The target is a BLUF domain-containing protein from Maricaulaceae.

Target sequence: MFLTRMIYHSAPRFETDSLALEQALAEIMAAGLRNNPAAGISGVLAVDGQRFIQVMEGPRDRLSETFARIGSDTRHRDLVIAFFGEVDSRVFPDWSVAMMNPITLPECEPRCVDYDAITAEGLLERARRIRETGAIAGRETRSDGESAA

Starting minibinder sequence: SLVEQYRQIVEHFFRYLGMIAMQGIPLEHKNGKLRIVYDPKTGILSVEKEKGEEFDEEEAEIIKEIVEEELKKLKKRYKHPAVQKIKIKIVR

Folding the sequences together gives this model.
Amino acid sequence: MFLTRMIYHSAPRFETDSLALEQALAEIMAAGLRNNPAAGISGVLAVDGQRFIQVMEGPRDRLSETFARIGSDTRHRDLVIAFFGEVDSRVFPDWSVAMMNPITLPECEPRCVDYDAITAEGLLERARRIRETGAIAGRETRSDGESAA
Amino acid sequence: SLVEQYRQIVEHFFRYLGMIAMQGIPLEHKNGKLRIVYDPKTGILSVEKEKGEEFDEEEAEIIKEIVEEELKKLKKRYKHPAVQKIKIKIVR
């Protein structure tokens, strides 16, 4: 069984800051959090205000099925597959959605990225940075209520 | 200013919170001046200073006002029970 990674970017089909975009993101989160763990898929959907960046890691057959659905998904447009290939190890332990916070990562503002020229490695690093510094949906939190001492 | 930074972080978090809460999904921000965590199982939204620091009295009052203002706006916008039951916890 080959561990496979897929990396793509695309434009949301909704206007920035619209209620429709917010609802689409919530629905994508719910579906991914429900379905991806069962398929052995980890990764991140990173949202930087202009583009979706998705990194998915898992079994080759599961990612191939997912690729077919991504191409027909009407919630985004201008899809570019930057990478689909075998890898030695996972970068992401789980699947989550991360929304970029420009306050905590100003060097990653969308205008500083040339999406026509960015490499697969560049996309992966950008998605990783957004996941480290943004608002993150889907990670289970551990209550440390006893740390209040 | 520190107050402006707190407000911007909280506003960013609340931009997504309403729709996420209606889906029963946890939401976390932890790579700034603040750590903000929404737990859908309890309905608690906790706010704490990051990196093991504690809010002083002035900071705690400021952050409480900012978060309460944003939550009030959120509850006016979304009548869903998950949003209405959100409770704030400022960790000192």

All structures here are computed, so every effect on binding is a prediction and none is a measurement.

Trial 1 combines M19L and E28V and is predicted to be neutral. In the binder's first helix, M19 rests against target L19, E22 and Q23, and the shorter leucine keeps the latter two. Position 28, on the binder's first strand, retains its backbone hydrogen bond to target I136, a bond that does not involve the side chain. The starting design remains the current lead.

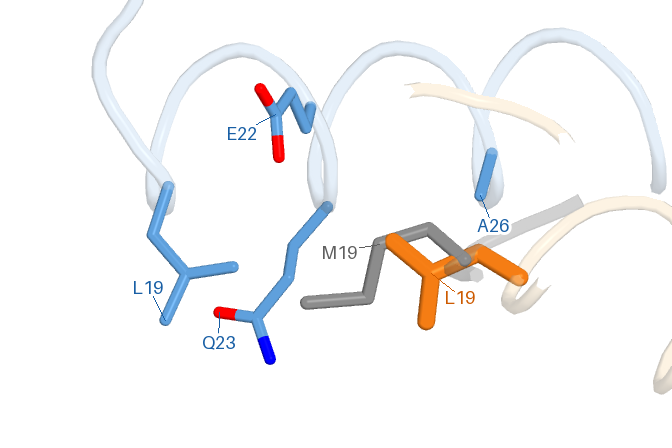
M19L beside target L19, E22, Q23 and A26, with the old side chain in gray, the new one in orange and target residues in blue. Here and below, any dashes link polar atoms that lie close in one sampled model; a bond that most other predictions lack is treated as absent in the text.

In trial 2, the first-helix replacements I9L and Y16L are predicted to be deleterious. Position 9 still meets target I103, but leucine at 16 reaches only M99, where tyrosine also touched L25. Binder H12 and L27 lose contact with target M100 and A135, respectively. Removing the large ring may loosen this hydrophobic patch, though I9L could contribute.

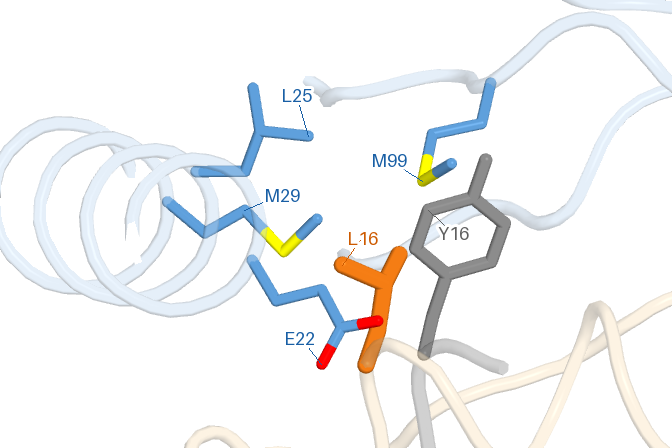
Y16L with target E22, L25, M29 and M99.

Trial 3 brings I25V, E28M and V37T, with a neutral predicted effect. Binder I25 sits in a loop against target M29, A30, L33 and A137. Valine keeps only L33 and A137, but is still nonpolar. Methionine at 28 preserves the backbone bond and adds contact with target E140, while binder L27 picks up target I136, so gains may offset losses. Position 37 has no stable target contact either way, and the current lead stands.

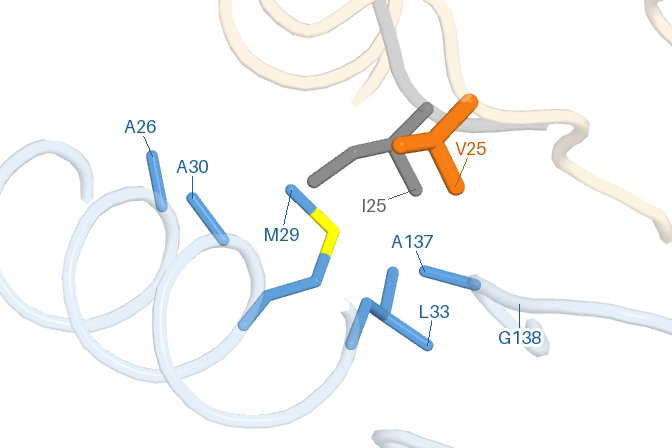
I25V among target A26, M29, A30, L33, A137 and G138.

Trial 4's pair, P26Y and Y78N, is predicted to be deleterious. Loop position 26 keeps its backbone hydrogen bond to target G138, but tyrosine leans on E140 where proline lay against G138. In another loop, asparagine gives up Y78's faint contact with target L19 and E22. Binder H29 gains a hydrogen bond to target G134, while H12 loses target M100. Proline's rigidity may help shape its loop, but the two replacements cannot be separated.

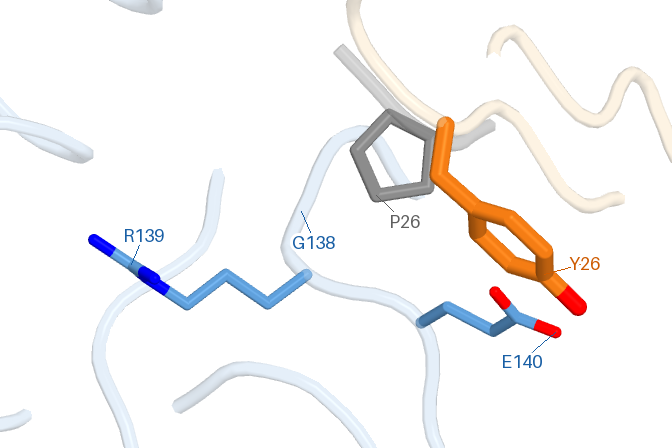
P26Y next to target G138, R139 and E140.

For E28Q, N31D and Y78W in trial 5, the prediction is neutral. The backbone bond at 28 survives yet another side chain. Loop residue N31 donates a hydrogen bond to the backbone of target E132 and touches T133, whereas aspartate contacts T104 instead. Tryptophan at 78 settles against target L19. These peripheral contacts appear negotiable, and none of the replacements is kept.

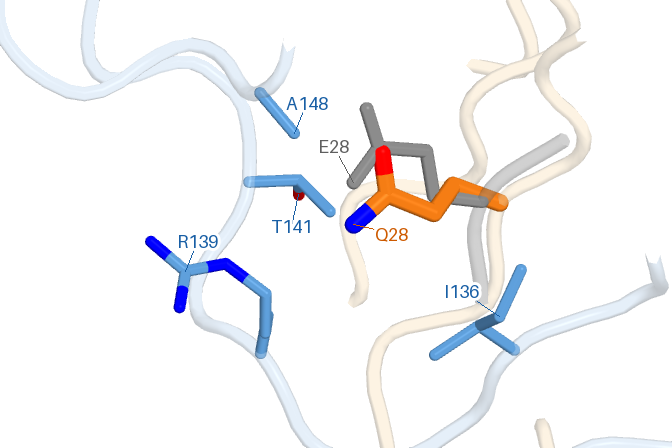
E28Q with target I136, R139, T141 and A148.

Trial 6 pairs L27V with K41Y and is predicted to be deleterious. Binder L27 extends from the first strand onto target A135 and A137, while loop residue K41 has no consistent partner. The variant cannot be placed reliably on the target, so its contacts are unknown. Valine may be too short to cover those small alanines.

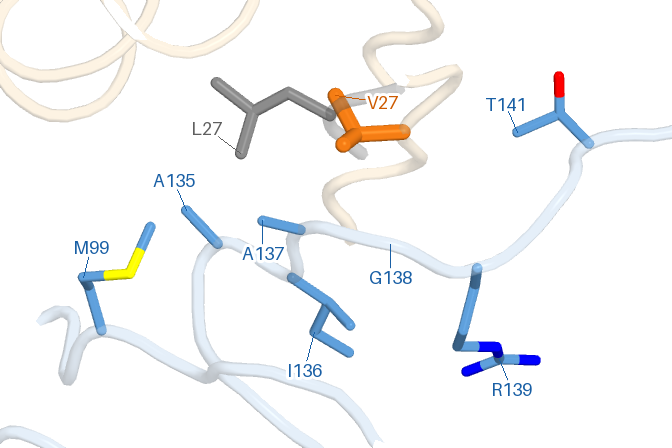
L27V, overlaid on the earlier design's pose, near target M99, A135, I136 and A137.

In trial 7, I20E, K30L and Y78W are together predicted to be strongly deleterious, leaving the binding mode uncertain. Binder I20, in the first helix, lies against target M29, while K30 makes no lasting contact. Since Y78W was tolerated in trial 5, the likeliest cause is a charged glutamate pressed against a nonpolar methionine.

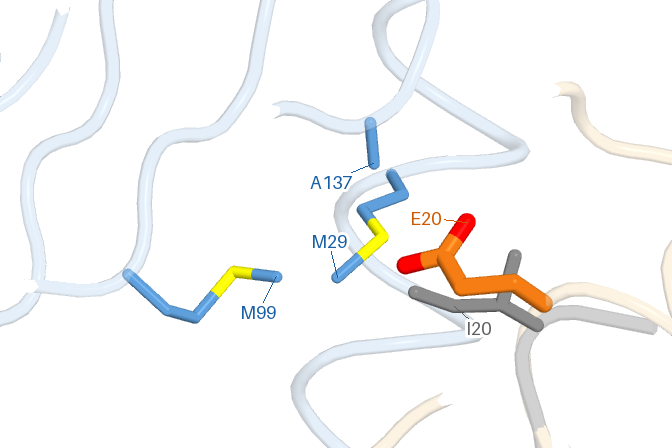
I20E, overlaid on the earlier design's pose, near target M29, M99 and A137.

Y16Q, L27M and Y78N make up trial 8, which is predicted to be strongly deleterious. No dependable arrangement of the complex emerges. Polar glutamine replaces the ring that met target L25 and M99, and flexible methionine replaces the leucine over A135 and A137. Disturbing both hydrophobic contacts could account for the drop, although Y78N may share the responsibility.

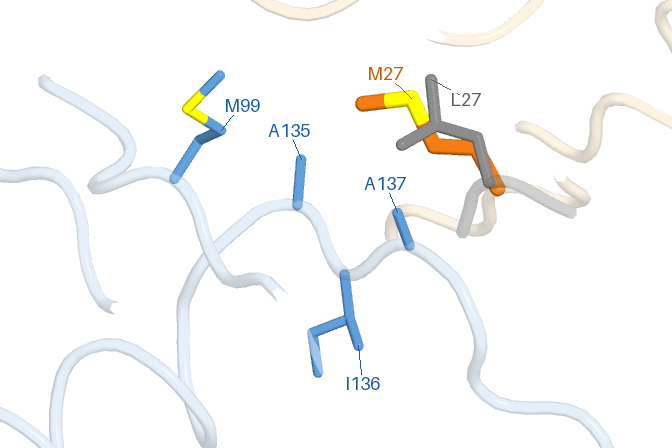
L27M with target M99, A135, I136 and A137.

Trial 9 introduces M19L, I25Q and K41N, and the predicted effect is deleterious. Leucine at 19 now touches only target E22, and position 41 remains without a steady partner. Glutamine at 25 holds on to target L33 but loses M29, A30 and A137. Because M19L and the nonpolar I25V each appeared in neutral trials, a polar amide in this greasy spot is the leading suspect.

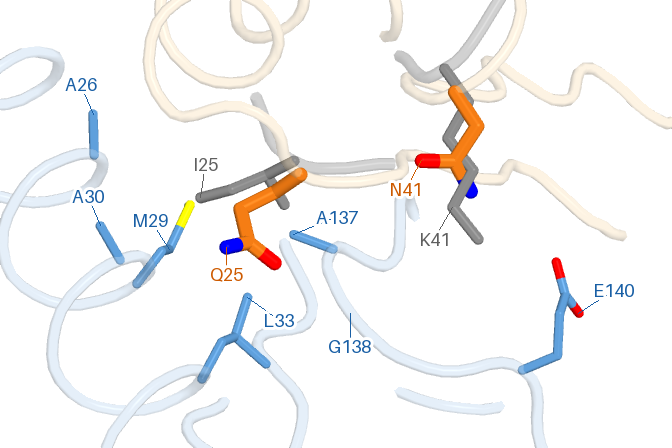
I25Q and K41N with target M29, A30, L33, A137 and E140.

Trial 10 combines Y16L with V37L and is predicted to be deleterious, with no trustworthy model of the bound state. Binder V37, on the second strand, has no regular target contact to lose. The shared replacement with trial 2 suggests that leucine is a poor substitute for tyrosine against target L25 and M99.

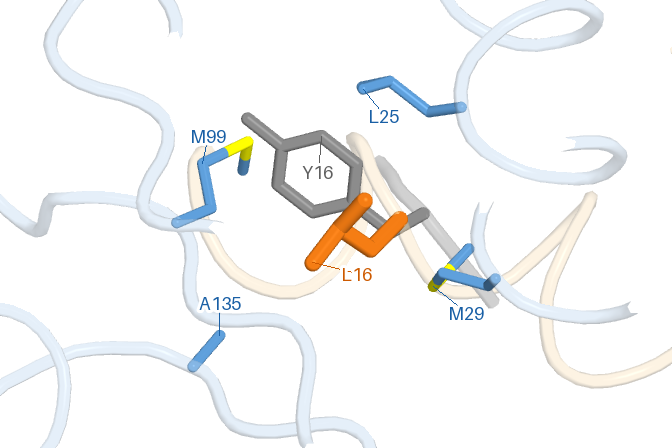
Y16L near target L25, M29, M99 and A135.

With Q8Y and I25K, trial 11 is predicted to be strongly deleterious, and the binder's placement becomes unclear. In the first helix, Q8 touches target I103, and tyrosine would add bulk there. Lysine at 25 would bring a charge among target M29, A30, L33 and A137. The valine, glutamine and lysine variants together suggest that this site prefers a hydrocarbon side chain.

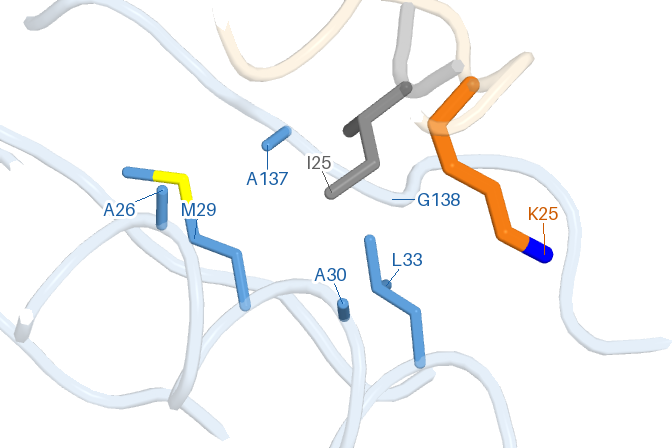
I25K among target A26, M29, A30, L33, A137 and G138.

Trial 12 makes the replacements H12F, H29K and N31V, a set predicted to be strongly deleterious. Binder H12, in the first helix, lies along target M99, M100 and N101 and hydrogen-bonds to the M100 backbone. H29, on the first strand, also touches target N101. Neither phenylalanine nor valine can reproduce the side-chain hydrogen bonds at 12 and 31, and lysine removes the ring at 29. Without a convincing pose, the loss cannot be assigned to any one change.

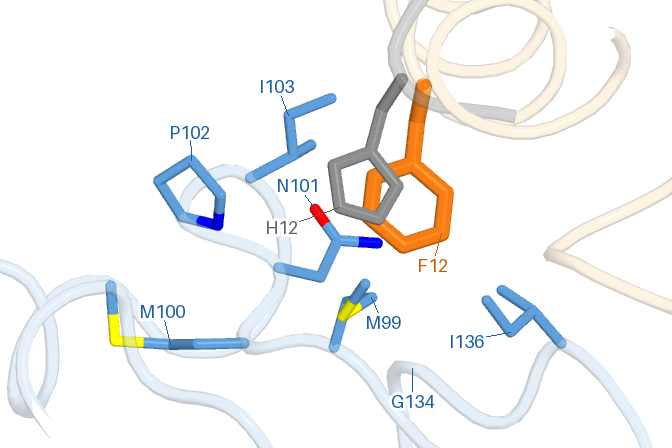
H12F with target M99, M100, N101, P102 and I103.

In trial 13, H12F and H29Y are predicted to be strongly beneficial. Phenylalanine gives up the hydrogen bond but keeps target M99, M100 and N101 and adds A135. Tyrosine at 29 hydrogen-bonds to target N101 and lies against N101, G134 and A135. The two larger rings seem to fill this region better than the histidines did, though neither is tested alone. The contrast with trial 12 suggests that H29K or N31V was the problem there, or that F12 needs Y29 beside it. This variant becomes the current lead.

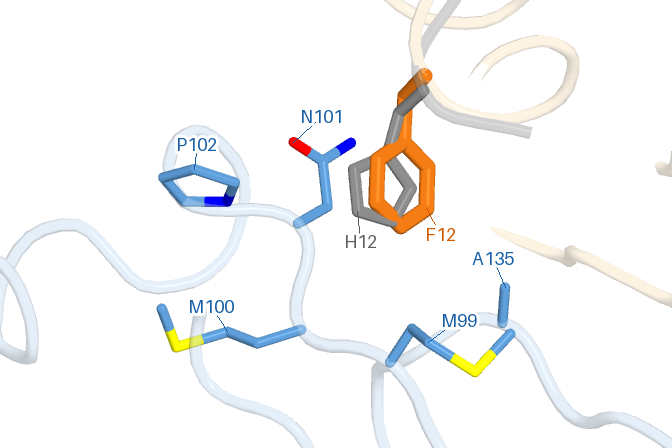
H12F against target M99, M100, N101, P102 and A135.

Trial 14 applies F12L, L27M and R35V to the new lead and is predicted to be deleterious. Leucine at 12 keeps target M100 and N101 but loses M99 and A135. Methionine at 27 retains target A137 and trades A135 for M99. Binder I25 also slips off target M29, while position 35 has no stable contact before or after. Both interface replacements retreat from A135, hinting that covering it matters.

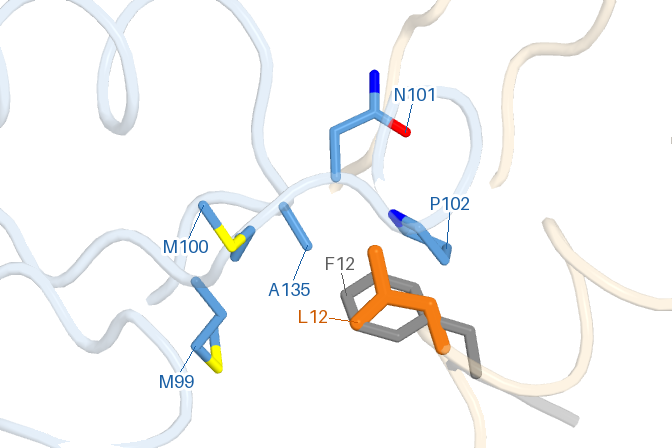
F12L beside target M99, M100, N101, P102 and A135.

Trial 15 combines I20L, Q23A and G43S and is predicted to be beneficial. Position 20 stays hydrophobic but moves from target M29 to A137. In the same helix, binder Q23 touched target A26 and A30, while alanine only grazes A26. Position 43, on the third strand, makes no steady contact in either form. Binder M19 gains target L25, but I25 loses target M29, and a salt bridge between binder R15 and target D17 disappears. The helix may sit more comfortably, though the contacts do not clearly explain the gain. All three replacements are kept.

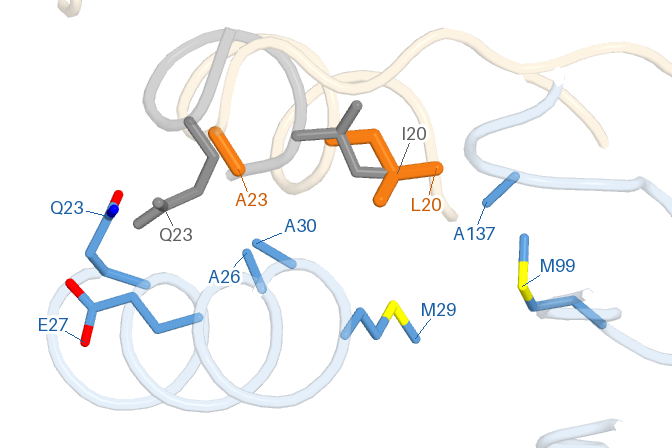
I20L and Q23A with target Q23, A26, M29, A30, M99 and A137.

The best design overall carries H12F, I20L, Q23A, H29Y and G43S. It is predicted to bind far better than the starting design, and its modeled interface is confident.

Final sequence: SLVEQYRQIVEFFFRYLGMLAMAGIPLEYKNGKLRIVYDPKTSILSVEKEKGEEFDEEEAEIIKEIVEEELKKLKKRYKHPAVQKIKIKIVR

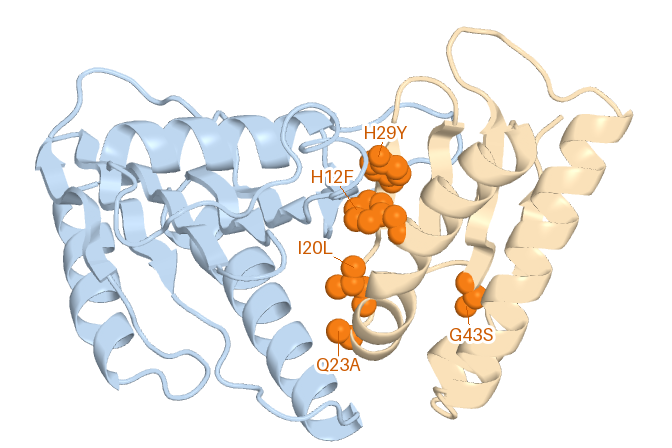
The final complex, with the target in pale blue, the binder in pale orange and side chains that differ from the start as orange spheres.

For this target, the predictions favor a hydrophobic face next to a backbone-paired strand. Aromatic rings suit binder positions 12, 16 and 29: phenylalanine over target M99 to N101 and A135, tyrosine against M99, and another tyrosine hydrogen-bonded to N101 and T104. Nonpolar side chains at 19, 20, 25 and 27 cover the target helix from E22 to L33, along with A135 and A137. Binder positions 26 and 28 supply backbone bonds to target G138 and I136, and 28 accepts varied side chains. At the rim of the final model, binder K41 and R77 form salt bridges with target E140 and E22, and Y78 hydrogen-bonds to E22, though the value of these contacts is not isolated.

Bearing in mind that every trial changes several residues, the predictions argue against a charge at binder position 20, polar or charged residues at 25, giving up the aromatic rings, and replacing P26 or L27.